# Mutating a Minibinder Against a Bacterial HEPN Domain-Containing Protein

The target was a bacterial HEPN domain-containing protein.

Target sequence: MRRETQQLLDKAQRAVVAAETLLDHGDADFAAGRAYYAMFYVAEALLHEKDLRSRKHSGVIALFGETFAKTGAMDAKFHRWLLDAFDKRILADYGVEAVLTREDSAQMIAQAREFLDTVRRLLERKA

Starting binder sequence: MKSDIDWAKEYREQLKRIIANFEKVIKYYDEKGRKSVPSEFLDQYELLRYLLARAEEEIEEEEEQ

Here is the predicted structure of the unmutated complex.
């Protein structure tokens, strides 16, 4: 596993912990934002192992989908979860509408944790 | 097989929802009195529309077999 990949996975872990802390304090929207970034960092970590990158969040998500989900290299649910998380954070980030429920944010955190744990196991086995 | 076409159709539907939400943000900023959304937001919006068009093209090609 490359150093930059490990750094991205470490960021993802810290983002999951931050999301859990924020949710415990009742900050569901902020918790969801951290959960999204956790999934985003995991996707970047996988892409980095293949020398793929994009400057745009939507570009990272698209590359992950084509490289890992469409091919069956990863369960397609992870791409669906990442894209859904990206969607949910847009309305909150730009102040248009919709406070996410505690339940929505808890689900996103659980999804982020599963995605992170799955990728860690995958990349550590290759070591 | 249906796994590739099913993935593309699901992706298309997610992209449609996301694009609709981007358009809500654009409308909100327009109604708020002329402030432009940040340029990076518009860059992502353009890429999302491109991805949708590509997903629709892929679905059409699969259905034309």
């Amino acid at each position: 596993m490359r150093r930059e990949t490990q750094q991205l996975l470490d960021k993802a872990q810290r983002a999951v912990v931050a999301a859990e802390t924020l949710l415990d304090h009742g900050d569901a929207d902020f918790a969801a934002g951290r959960a999204y970034y956790a999934m985003f960092y995991v996707a970047e970590a996988l892409l980095h192992e293949k020398d793929l990158r994009s400057r745009k969040h939507s570009g990272v998500i698209a590359l992950f989908g084509e490289t890992f989900a469409k091919t069956g290299a990863m369960d397609a649910k992870f791409h669906r979860w990442l894209l859904d998380a990206f969607d949910k954070r847009i309305l909150a980030d730009y102040g248009v509408e919709a406070v996410l429920t505690r339940e929505d944010s808890a689900q996103m955190i659980a999804q982020a944790r599963e995605f992170l744990d799955t990728v860690r196991r995958l990349l550590e086995r290759k070591a | 097989m249906k796994s590739d076409i099913d993935w593309a159709k699901e992706y298309r539907e997610q992209l449609k929802r996301i694009i609709a939400n981007f358009e809500k943000v654009i409308k909100y900023y327009d109604e708020k009195g002329r402030k432009s959304v940040p340029s990076e937001f518009l860059d992502q919006y353009e890429l999302l529309r491109y991805l949708l068009a590509r997903a629709e093209e892929e679905i059409e090609e699969e259905e034309e077999q």

All structures and outcomes below were predicted by computer, and none was measured in a laboratory.

## Trial 1: Y28V

With Y28V, the binder performed about the same in silico as the starting sequence, which remained the working design. The tyrosine, on the binder's first helix, had rested against V96 in a target loop, whereas the shorter valine made no consistent contact. Binder D43 meanwhile met target K56. The ring's contact with V96 apparently contributed little.

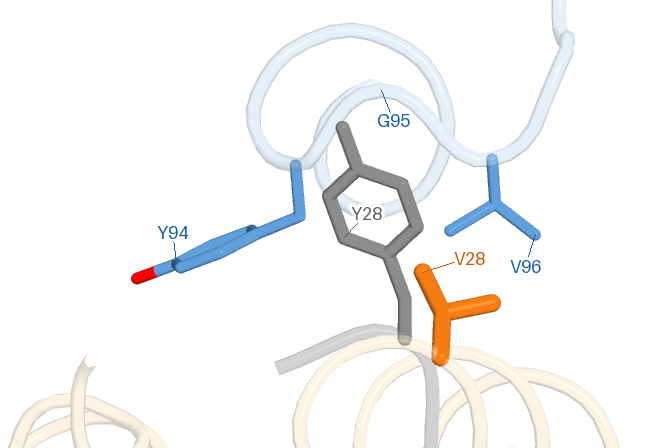
Y28V near target Y94, G95 and V96, with the old side chain in gray, the new one in orange and target residues in blue. These views use one predicted model apiece and draw its polar contacts as dashes; the discussion ignores those that don't recur across predictions.

## Trial 2: N21M and Q44H

The pair N21M and Q44H underperformed the working design by a wide margin in silico and was discarded. Binder N21 had hydrogen-bonded to target D87 and touched L91, while Q44, on the second helix, had lain against target F86. Methionine cannot replace that hydrogen bond, but the variant could not be placed reliably on the target, so the cause remained uncertain.

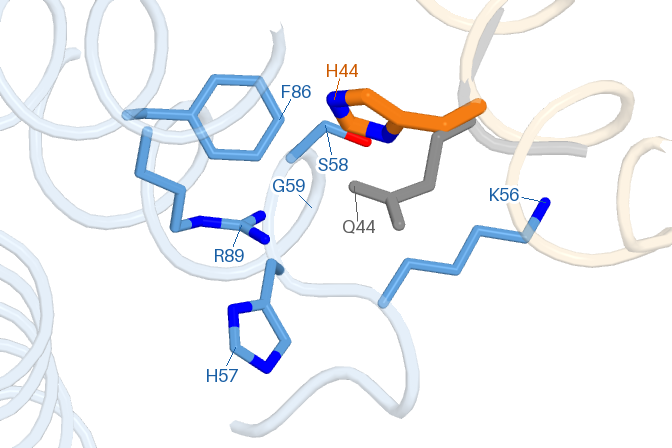
Q44H, with the variant laid onto the earlier pose, beside target K56, H57, S58 and F86.

## Trial 3: I18V and R54K

Together, I18V and R54K outperformed the starting sequence in silico and gave a new working design. Valine kept the isoleucine's contacts with target L83 and D87 and added F86, perhaps because a smaller hydrophobic group fitted this helical surface better. Lysine preserved the arginine's salt bridge to target E66, and binder Q44 gained a contact with target K56. Neither mutation could be credited alone.

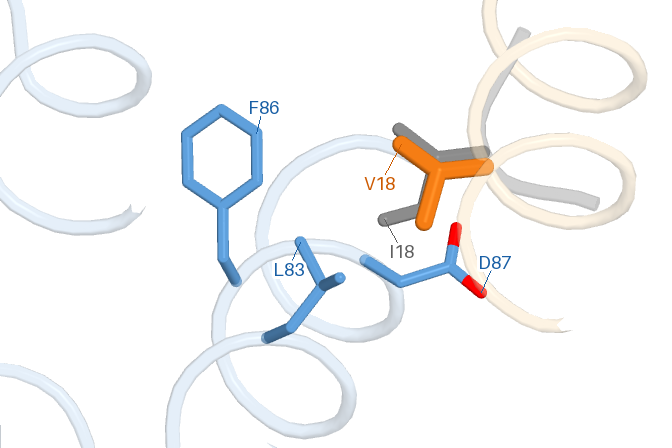
I18V beside target L83, F86 and D87.

## Trial 4: V18S, F41W and E58I

Combining V18S, F41W and E58I gave a variant that underperformed in silico and was dropped. The small, polar serine lost target L83 and F86 and only grazed D87. Tryptophan 41 reached target I90 as well as Y94, but isoleucine 58 gave up a salt bridge to target K70.

The binder also moved: its W7 left target G65, A69 and K70, while its Y11 gained hydrogen bonds to target H79 and the A76 backbone. Lost hydrophobic contact plausibly outweighed these gains.

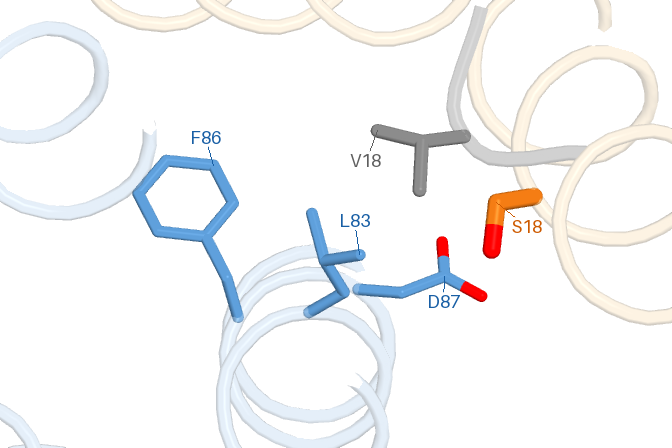
V18S beside target L83, F86 and D87.

## Trial 5: W7F and Y28K

A variant carrying W7F and Y28K outperformed the working design in silico and replaced it. Phenylalanine retained the tryptophan's contacts with target G65, A69 and K70 and added A76 and H79, suggesting that the smaller ring settled well among them. At the other end of the first helix, lysine exchanged the tyrosine's contact with target V96 for a hydrogen bond to the G95 backbone. The gain came even though binder K54 lost its salt bridge to target E66.

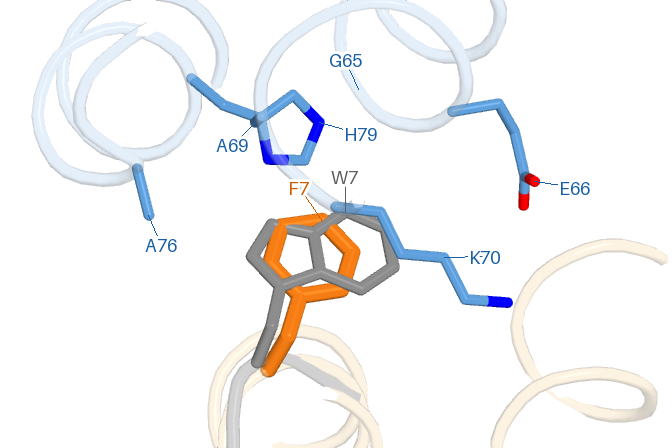
W7F among target G65, A69, K70, A76 and H79.

## Trial 6: D4E

D4E alone outperformed the working design in silico and was carried forward. Near the binder's N-terminus, aspartate had only brushed target K70, whereas glutamate lay against it. One extra methylene group probably supplied the reach while keeping a charge compatible with lysine, although no salt bridge was seen. Binder F7 lost its contact with target A76.

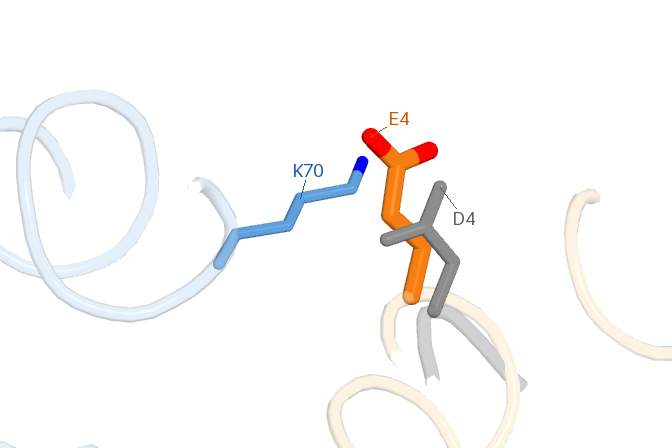
D4E beside target K70.

## Trial 7: Y11D

Y11D underperformed severely in silico, so tyrosine stayed. Its ring had covered target H79 and L83. Aspartate formed a salt bridge to target R80 instead, and binder E4 came away from target K70. An exposed ion pair, which competes with water, was probably poor compensation for the lost aromatic surface.

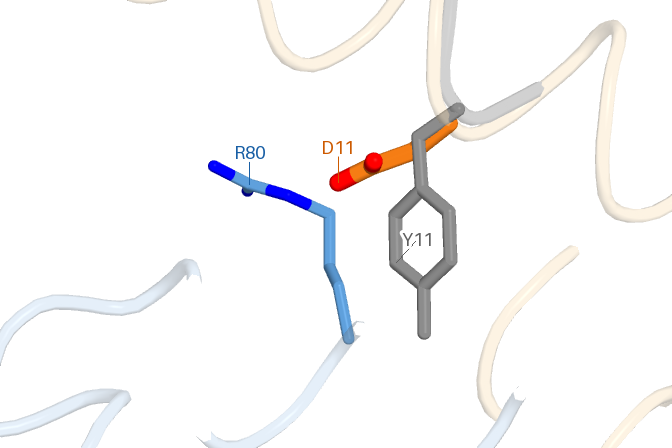
Y11D near target R80, with the old binder laid onto the new pose.

## Trial 8: Y11F, F22M and L47I

The triple mutation Y11F, F22M and L47I underperformed in silico and was set aside. Phenylalanine 11 kept target H79 and L83, and isoleucine 47 added target K56 to the leucine's contact with S58. Binder F41 also gained target I90, and binder D43 formed a salt bridge with target K56.

The clearest loss was at position 22, where the ring had lain against target F86 and I90 but flexible methionine scarcely reached I90. This was a plausible cause, though it was not tested alone.

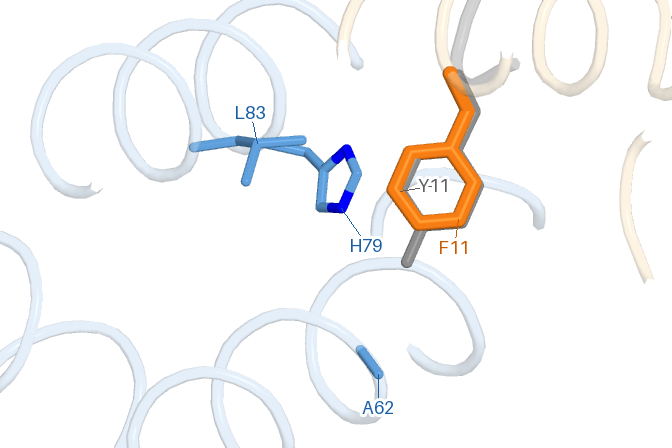
Y11F beside target A62, H79 and L83.

## Trial 9: E4W and N21I

Introducing E4W and N21I made the binder underperform heavily in silico, and neither was kept. Isoleucine still touched target L91 but could not hydrogen-bond to D87. The bulky tryptophan spread from target K70 onto A69 and A76, and the binder repositioned, with its F7 regaining A76 but losing G65, A69 and K70. Crowding of F7, loss of the hydrogen bond or both may have been responsible. New contacts from binder Q14 to target D84 and from binder F22 to target L91 did not compensate.

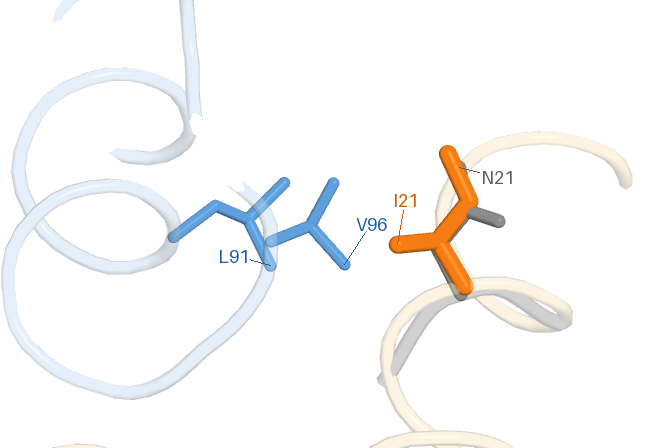
N21I near target L91 and V96, with the old binder laid onto the new pose.

## Trial 10: F7T and E10K

F7T with E10K underperformed drastically in silico and was rejected. Binder F7 had contacted target G65, A69, K70 and H79, and binder E10 had formed a salt bridge with target R80. No dependable complex emerged, so any explanation rested on chemistry: threonine offers much less surface than a ring, and lysine would be expected to repel arginine.

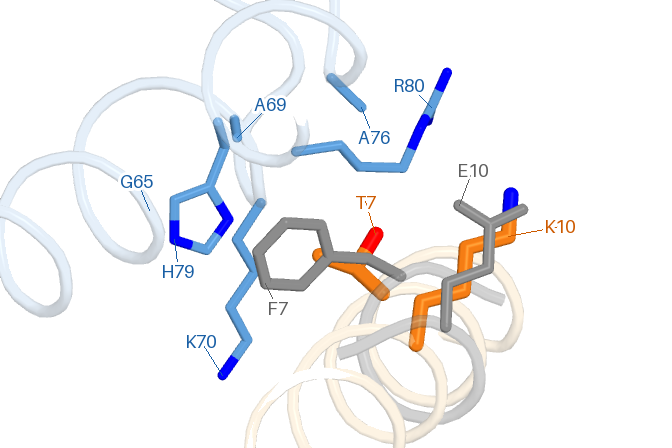
F7T and E10K near target G65, A69, K70, H79 and R80.

## Trial 11: Y11W and Q44N

Y11W and Q44N roughly matched the working design in silico and were not adopted. Tryptophan kept target H79 and L83 and added A62. Glutamine 44 had by now been hydrogen-bonding to the target S58 backbone and touching F86; asparagine lost F86 but bonded to the H57 and S58 backbone and the S58 side chain. Binder F41 and L47 gained target I90 and K56 respectively, while binder Q14 lost its hold on target R80. These changes may have cancelled out.

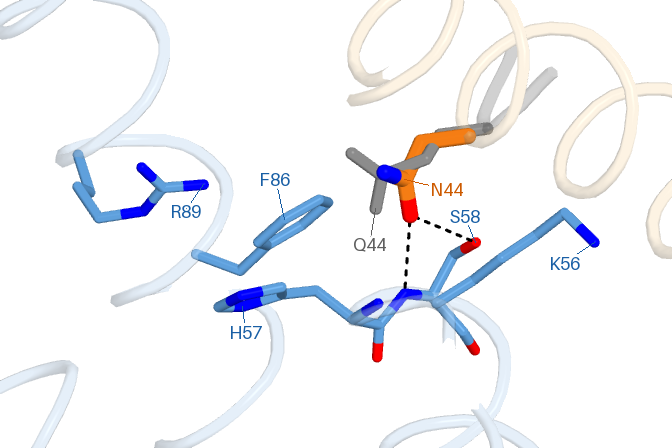
Q44N beside target K56, H57, S58 and F86.

## Trial 12: E58K

On its own, E58K underperformed in silico, leaving the working design unchanged. Glutamate, late in the binder's second helix, had formed a salt bridge with target K70. The mutation put two positive charges side by side, and their repulsion probably explained the decline, which came despite a new contact between binder F41 and target I90.

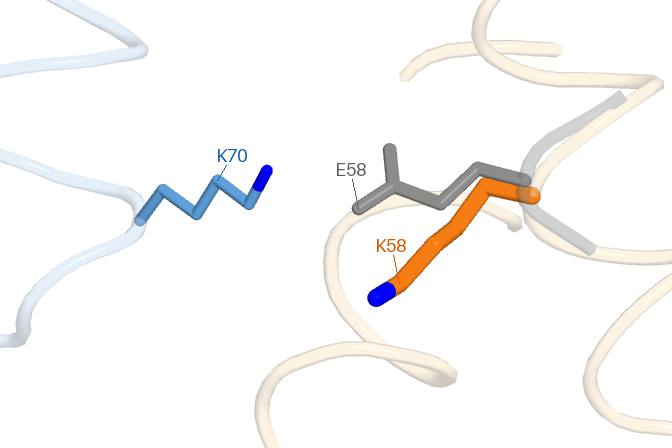
E58K beside target K70.

## Trial 13: E10Q, Y29F and F41R

The working design was retained after E10Q, Y29F and F41R underperformed it greatly in silico. Binder E10 had paired with target R80, while binder F41 had rested on target Y94 and binder Y29 had just skimmed it. The variant's placement was too uncertain to read contacts from. Neutralizing E10 or replacing the F41 ring with a charged group seemed likelier to matter than removing the Y29 hydroxyl.

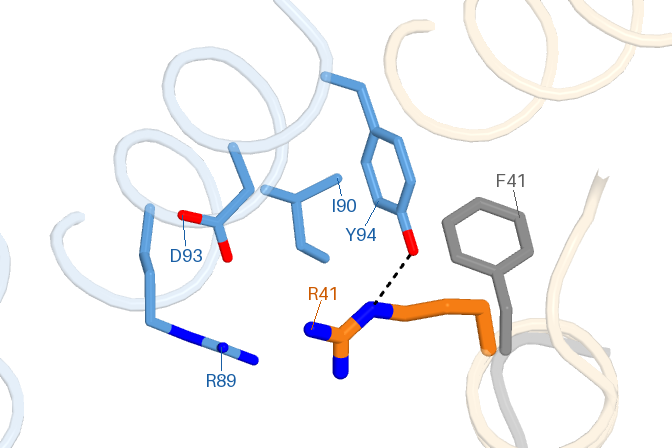
F41R near target R89, I90, D93 and Y94.

## Trial 14: K28Y

The reversion K28Y underperformed in silico, so lysine was kept. Tyrosine recovered its contact with target V96 at the cost of the hydrogen bond to the G95 backbone. This isolated a benefit of lysine and agreed with Trial 1, where the ring had been dispensable. The target loop seemed to favor a flexible hydrogen-bond donor over hydrophobic bulk here.

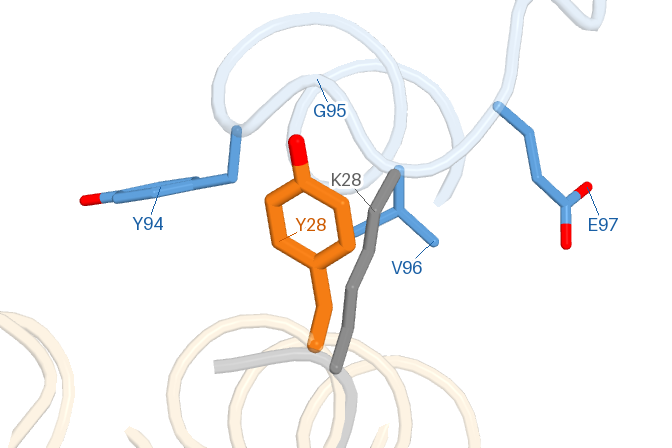
K28Y beside target Y94, G95, V96 and E97.

## Trial 15: Q44D, L47H and E58D

Q44D, L47H and E58D jointly outperformed the working design in silico, and all three were adopted. Aspartate 44 kept the glutamine's contact with target F86 and its bond to the S58 backbone, and added bonds to the H57 backbone and S58 side chain. Carboxylates are well suited to backbone NH groups and hydroxyls. Where leucine 47 had merely touched target S58, histidine hydrogen-bonded to it and also met K56. Binder F41 gained target I90.

Aspartate 58 lost the salt bridge and hardly reached target K70. The richer polar network may have outweighed that loss, but the three effects were not separated.

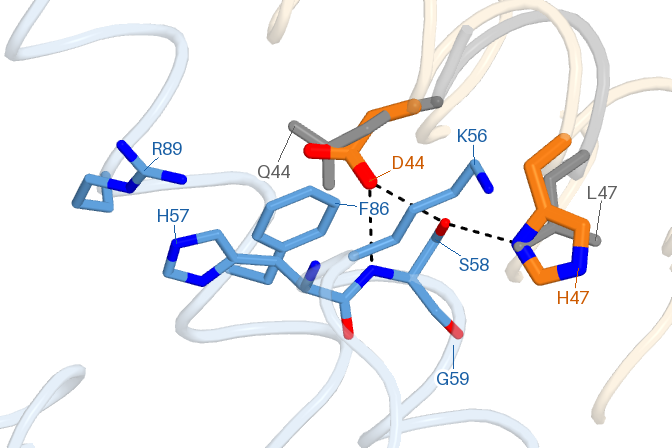
Q44D and L47H around target K56, H57, S58 and F86.

## Trial 16: A8L and Y11W

A8L with Y11W finished about level with the working design in silico and was not retained. Alanine 8 had made no lasting contact, and leucine only grazed target K70. Tryptophan added target I61 and A62 to H79 and L83, but binder D44 lost target F86 and, as in Trial 11, binder Q14 lost its bond to the target R80 backbone. The larger ring may have gained surface at a neighbor's expense.

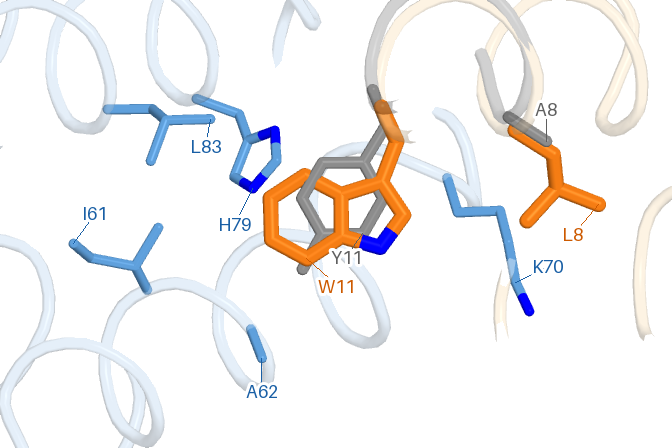
Y11W and A8L near target I61, A62, K70, H79 and L83.

## The final design

The best design came from Trial 15 and far outperformed the starting sequence in silico, with a confidently predicted interface. It carried D4E, W7F, I18V, Y28K, Q44D, L47H, R54K and E58D.

Final binder sequence: MKSEIDFAKEYREQLKRVIANFEKVIKKYDEKGRKSVPSEFLDDYEHLRYLLAKAEEDIEEEEEQ

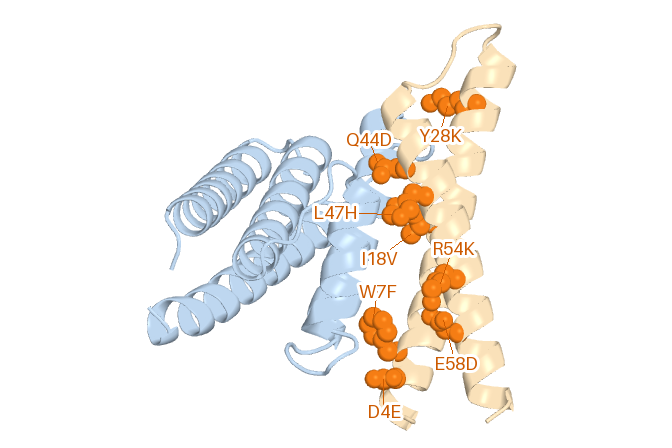
The final complex, with the target in pale blue, the binder in pale orange and side chains that differ from the start as orange spheres.

## What the predictions favor for this target

The predictions favored a nonpolar strip along the binder's first helix: F7 against target G65, A69, K70, A76 and H79; Y11 against H79 and L83; V18 against L83 and F86; and F22 against F86 and I90. Binder F41 extended it from the second helix onto target I90 and Y94. Single mutations supported an aromatic ring over aspartate at position 11, glutamate over aspartate at position 4, and lysine over tyrosine at position 28.

Polar partners bordered this strip. Binder E10 and Q14 engaged target R80, binder N21 bonded to target D87, binder K24 and K28 held the target loop from G95 to E97, and binder D44 and H47 bonded around target S58. Support for these, apart from K28, came from modelled contacts or combined mutations.

The clearest things to avoid were aspartate in place of the ring at position 11 and a positive charge at position 58, facing target K70. Variants that removed the E10 charge, the N21 amide or the rings at 7, 22 or 41, or put serine at 18, also underperformed, although always with other mutations present. Extra bulk brought no predicted gain in binding at positions 4, 8, 11 or 41 in the combinations tried.